Designing a minibinder against a Streptomyces RidA family protein

The most distinctive residue of this site is a leucine that stands among small alanines on one of the target's helices. The target is a RidA family protein from an unclassified Streptomyces, and the binder is a helical minibinder of 68 residues. All structures and binding effects described here were computed, not measured.

Target sequence: MTEKITRINPGELHATPGYHHVTVVESGRTAHLAGQCPLDRNGGLVGAGSFEEQTDQVAANALTALAAVGAGPHHVVRSVIYVRSDDREALATVWTRLTTSALSPAFTTASTLLGVAQLGFPGQLVEVDLTATLPD

Starting binder: DEELEKQYEAVEELKEYLEEHGAESGYSEETLEYMESLIKNFLWLKKKGFDDNAKVIFAALQKAVASN

That leucine is L63. In the starting model, the binder's second helix laid N41, W44 and L45 against it, while binder F50, in the following loop, and N53 and V56, on the third helix, met the same target helix. Toward the edges, binder E33 and Y34 rested on target H74 and the G70 to A71 loop, and binder K48 and D52 formed salt bridges with target D56 and R41. Each variant was compared with the template, meaning the best design up to that point. Edit positions always refer to the binder.

1. Introducing K to Y at position 48 and A to K at position 60 was predicted to lower binding sharply. Binder K48 had paired with target D56, although it also lay near the like charge of R97, and the tyrosine held no steady contact. Position 60, on the third helix, went from grazing target A67 to packing on T100, and the binder as a whole sat in a different pose. Losing the salt bridge or adding a long charged side chain could each have unsettled the original arrangement. The starting design remained the template.

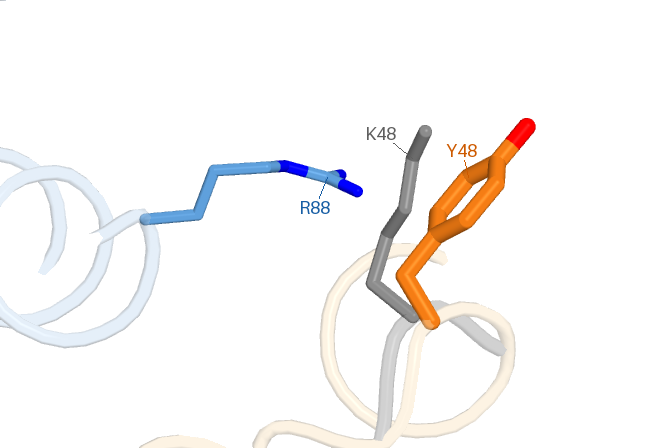
K to Y at position 48 near target R88, with the old binder laid onto the new pose, the old side chain in gray, the new one in orange and target residues in blue. Dashes in these pictures mark polar contacts in a single prediction; the text follows the consensus of the predictions, so the two can differ.

2. Next came L to T at position 14 with N to A at position 41, and predicted binding improved. Position 14, on the first helix, had no steady target contact either way. Position 41 packed on target L63 both before and after, and binder Y34 gained a contact with target G72. A methyl group plausibly suits a leucine neighbor better than a polar amide does, though an indirect effect from position 14 could not be excluded. This variant became the template.

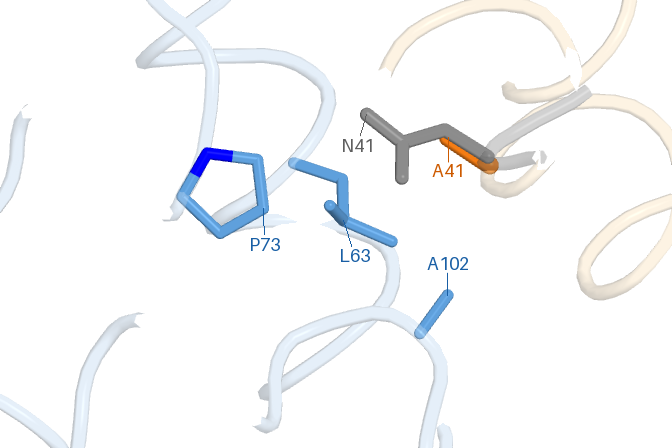
N to A at position 41, with target L63, P73 and A102.

3. Introducing K to R at position 48 and D to A at position 52 decreased the binder's predicted affinity. Arginine kept both the salt bridge to target D56 and the unfavorable proximity to R97. Alanine gave up the bridge to target R41 and made no steady contact in its place, while binder Y34 picked up H74. The lost contact at position 52 may have mattered, but so may the larger charged group beside R97. Neither edit was kept.

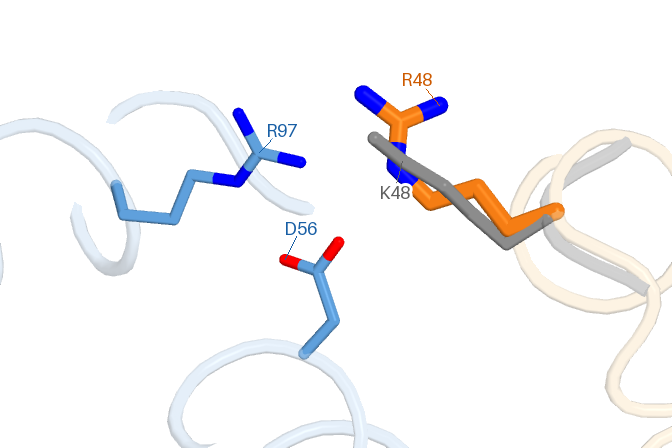
K to R at position 48, with target D56 and R97.

4. With E to D at position 33 applied, predicted binding was maintained. The glutamate had packed on target H74, and aspartate, shorter by one methylene, only just reached it. This suggested that close packing on the histidine contributed little. The template kept E33.

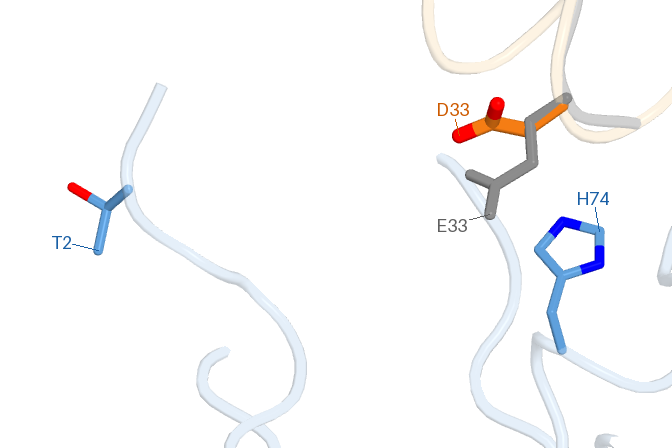
E to D at position 33, with target T2 and H74.

5. When E to Q at position 30, E to I at position 33 and V to M at position 56 were introduced, modelled binding weakened. Position 30 lost its contact with target P135, isoleucine still packed on H74, and binder Y34 slipped off G72. The methionine reached beyond target T64 to A67 and A68, so touching more of the target was no guarantee of a better design. The loss could not be assigned to one edit, and all three were dropped.

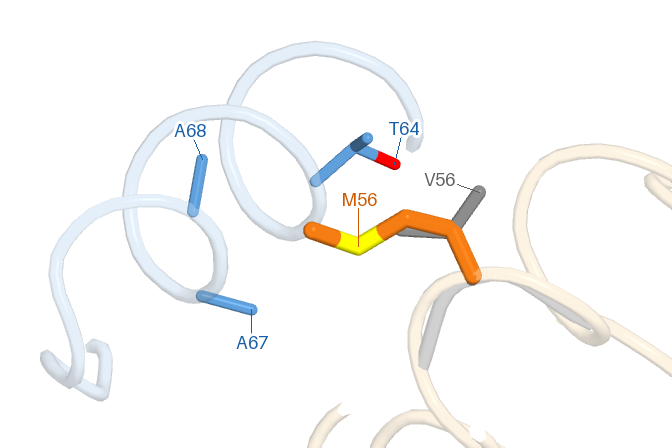
V to M at position 56, with target T64, A67 and A68.

6. Once L to M at position 45 and D to Q at position 52 were introduced, the binder was predicted to be neither tighter nor weaker. Methionine covered target A60 and L63 as leucine had, which fits a nonpolar patch able to accept more than one shape. Glutamine traded the salt bridge with target R41 for a glancing contact. Unless the two edits offset each other, that bridge was dispensable. The template stayed as it was.

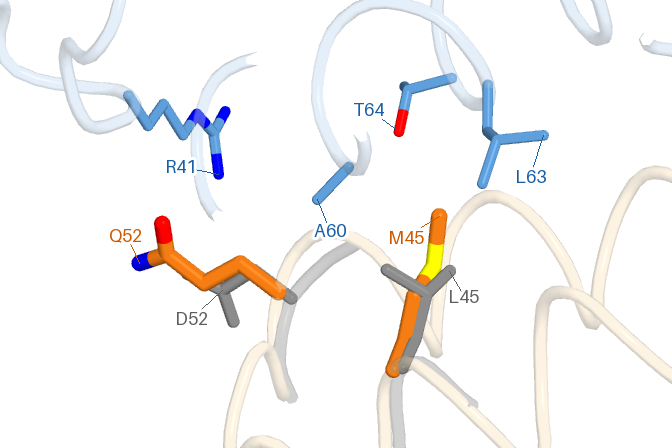
L to M at position 45 and D to Q at position 52, with target R41, A60, L63 and T64.

7. Introducing Y to F at position 34, N to D at position 53 and I to L at position 57 was predicted to lower binding by a wide margin. Phenylalanine preserved the packing on target G70, A71 and G72. Position 57 went from brushing target L63, T64 and A67 to packing on A67 alone. At position 53, aspartate kept the hydrogen bond to target T64 but lost both the packing on A60 and the bond to its backbone. An asparagine amide can donate a hydrogen bond to a backbone carbonyl and a carboxylate cannot, which made this edit the likeliest cause, although it was not tested alone. None of the edits was carried forward.

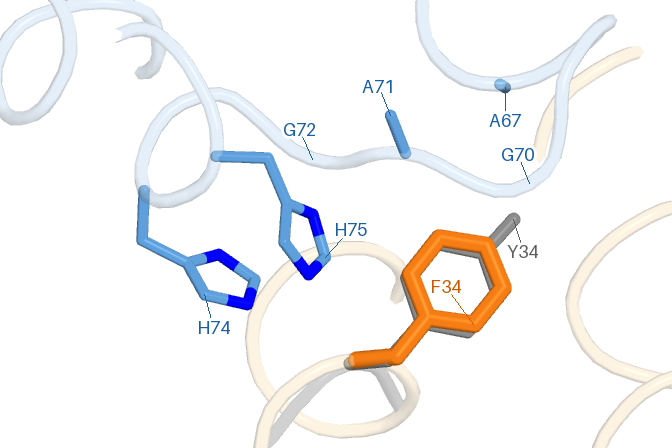
Y to F at position 34, with target A67, G70, A71, G72, H74 and H75.

8. The edit here was D to E at position 52, and predicted binding held. Despite keeping the negative charge, the longer glutamate lost the salt bridge and merely skimmed target R41, while binder Y34 gained a contact with H74. Together with variant 6, this suggested that the bridge was optional, and that its loss alone probably did not explain variant 3. The template kept D52.

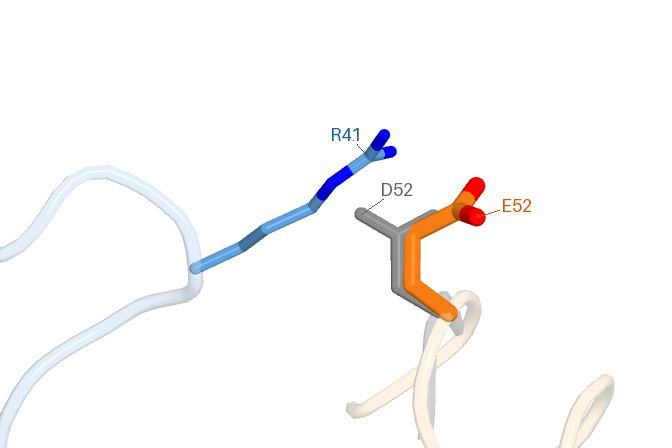
D to E at position 52, with target R41.

9. Introducing F to K at position 50 increased the binder's predicted affinity. The phenylalanine in this loop had packed on target D56, Q57 and A60. Lysine kept that packing and added a hydrogen bond to Q57, and binder N53 also began bonding to Q57. This part of the target is largely polar, so a flexible hydrocarbon stem ending in an amine probably suited it better than an aromatic ring. As the only edit, it could take the credit, and the variant became the template.

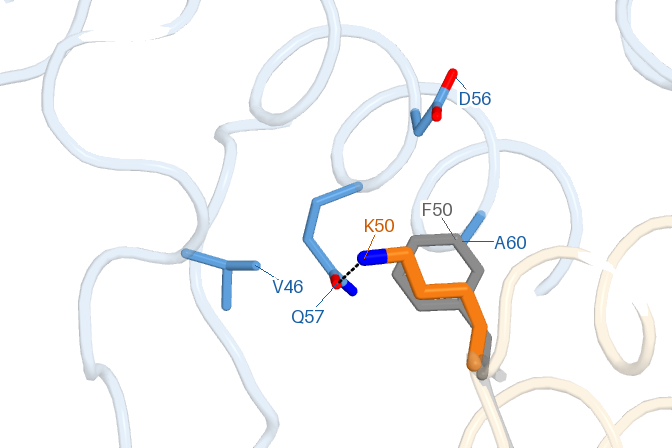
F to K at position 50, with target V46, D56, Q57 and A60.

10. With E to A at position 30 applied, binding was expected to stay about where it was. The glutamate had rested on P135, near the target's C-terminus, and alanine made no steady contact. That peripheral contact therefore seemed to be worth little, and losing it was unlikely to explain variant 5. The edit was not kept.

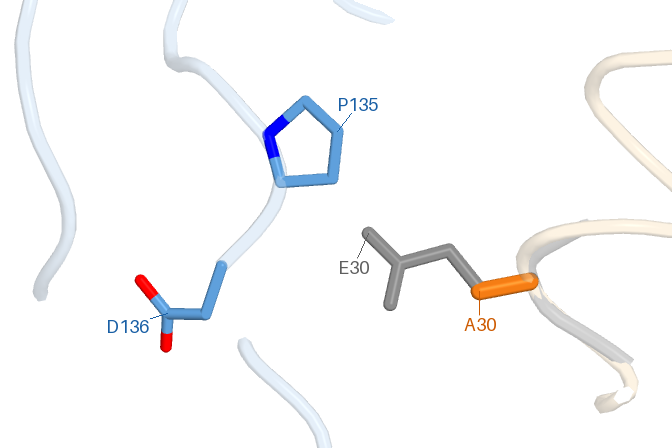
E to A at position 30, with target P135 and D136.

11. When E to Q at position 30, E to L at position 33 and I to V at position 57 went in, computed binding weakened. Position 30 again let go of target P135, and leucine made only light contact with H74. Binder I57 had packed on target L63 in this template, whereas the shorter valine just brushed L63 and A67. Since similar contact losses at positions 30 and 33 had been tolerated, thinner packing on L63 was a reasonable suspect, though a hydrophobic residue at position 33 might also have been costly. The template was unchanged.

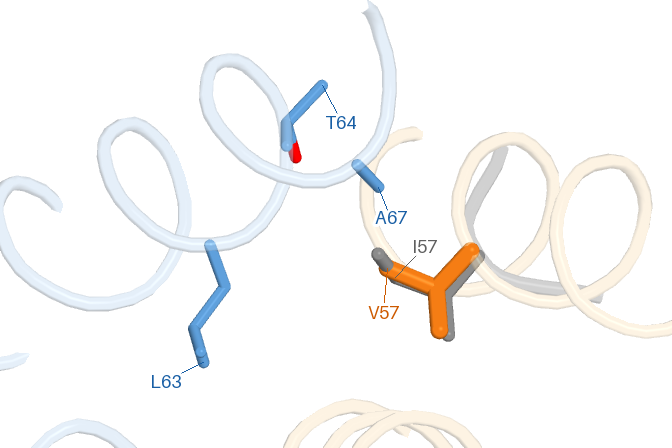
I to V at position 57, with target L63, T64 and A67.

12. Once E to S at position 33 was introduced, the binder was modelled as about as tight as before. Serine replaced the packing on target H74 with a hydrogen bond to it. A bond at the edge of an interface competes with water, which may be why it brought no net gain. E33 stayed in the template.

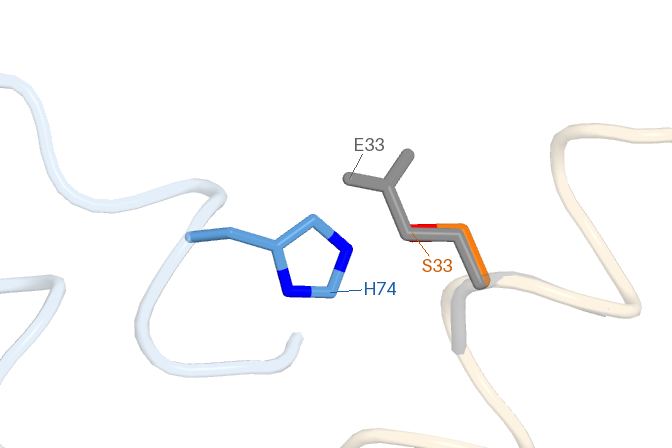
E to S at position 33, with target H74.

13. Introducing L to E at position 45 and A to S at position 60 was predicted to lower binding severely. Binder L45 had covered target A60 and L63, while binder A60 had only grazed target A67. The variant could not be placed reliably on the target, so its contacts were unknown. Burying a carboxylate against nonpolar side chains is costly, which pointed to position 45, although the serine was not cleared. Both edits were discarded.

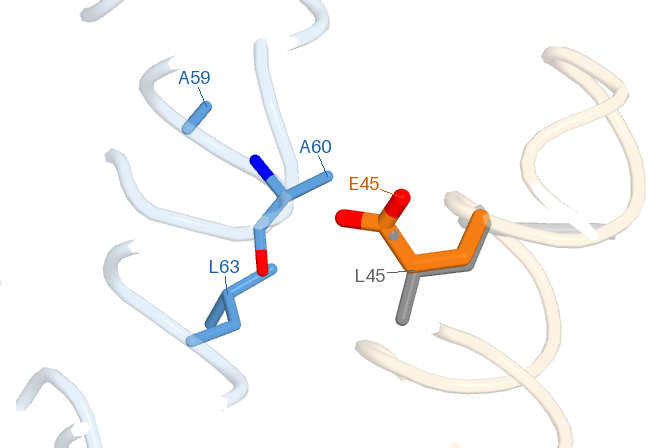
L to E at position 45, with the variant laid onto the earlier design's pose beside target A59, A60 and L63.

14. This variant combined L to Y at position 45, K to W at position 48 and K to Y at position 50, and predicted binding was far worse. The original residues had supplied packing on target A60 and L63, the salt bridge to D56 and a hydrogen bond to Q57. No trustworthy pose emerged with the replacements. Three large rings so close together may have crowded the target helix, besides removing the positive charges near D56. The template was retained.

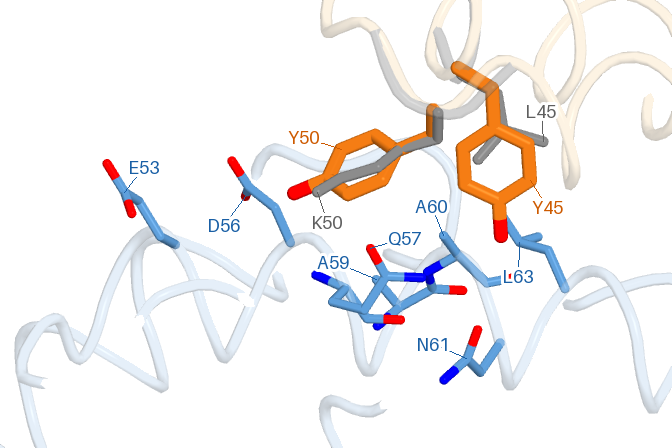
K to Y at position 50 and L to Y at position 45, with the variant laid onto the earlier design's pose near target D56, Q57, A60 and L63.

15. Introducing W to H at position 44, N to W at position 53 and V to D at position 56 greatly decreased predicted affinity. Binder W44 had stretched across target D56, A59, A60, L63, S101 and A102. Binder N53 had hydrogen-bonded to Q57, N61, T64 and the backbone of A60, and binder V56 had packed on T64. The model found no dependable placement for the variant. A smaller ring at 44, a bulky one at 53 or a new charge at 56 could each have been damaging, and none was kept.

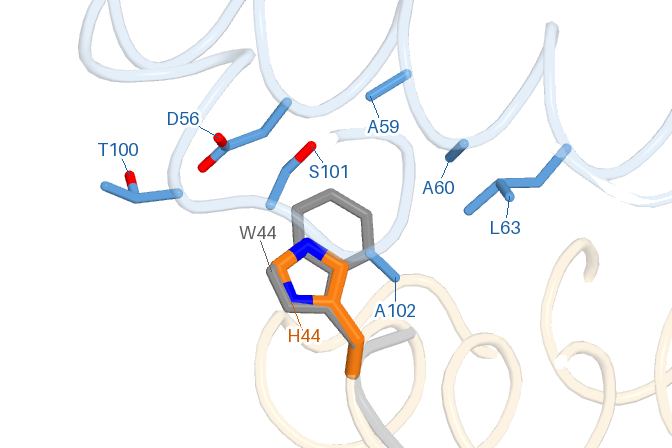
W to H at position 44, with the variant laid onto the earlier design's pose near target A59, A60, L63, S101 and A102.

16. With E to K at position 2, K to R at position 6 and L to I at position 45 applied, predicted binding was enhanced. Positions 2 and 6, on the first helix, had no steady target contact before or after. Isoleucine packed on target A60 and L63 as leucine had, and binder K50 lost its packing on A60. These contacts did not explain the gain, which might have come from a subtler fit or from the binder's altered charge. This variant became the template.

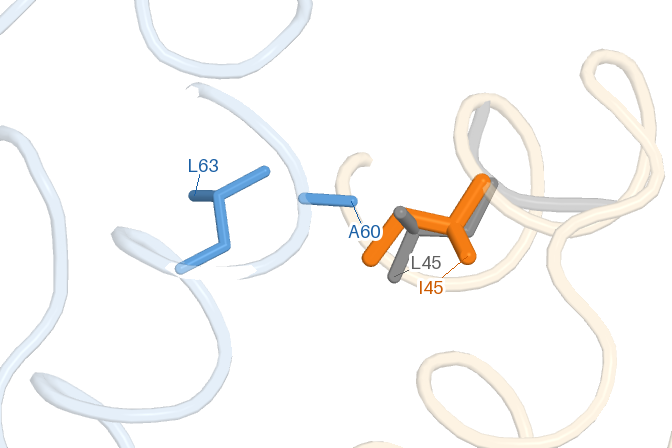
L to I at position 45, with target A60 and L63.

The best design overall was variant 16, which carried K2, R6, T14, A41, I45 and K50 in place of the starting residues. It was predicted to bind far better than the starting binder, and its interface was modelled with confidence.

Final binder: DKELERQYEAVEETKEYLEEHGAESGYSEETLEYMESLIKAFLWIKKKGKDDNAKVIFAALQKAVASN

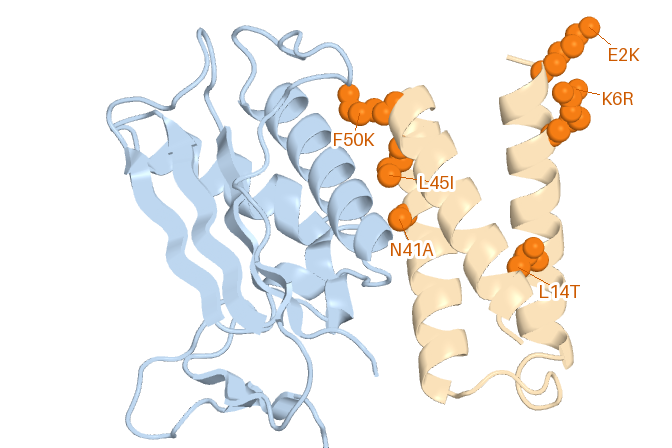
The whole final complex, with the target in pale blue, the binder in pale orange and the side chains that differ from the start as orange spheres.

For this target, the predictions favored nonpolar cover over target A60 and L63: a small alanine at binder position 41, a broad tryptophan at 44, an aliphatic side chain at 45 and isoleucine at 57. Beside that patch they favored well-placed polar groups, with lysine at 48 pairing with target D56, lysine at 50 bonding to Q57, and asparagine at 53 bonding to Q57, N61, T64 and the backbone of A60. Binder Y34 on the target's G70 to A71 loop and binder V56 on T64 completed the interface. Of the favorable edits, only lysine at 50 was tested alone.

The edges were more forgiving, since position 30 accepted alanine, position 33 smaller polar residues and position 52 glutamine or glutamate, all without predicted gain. The predictions argued against acidic residues at 45, 53 or 56, new aromatic bulk at 45, 48, 50 or 53, and hydrophobic residues at 33, although each of those warnings came from variants with several edits.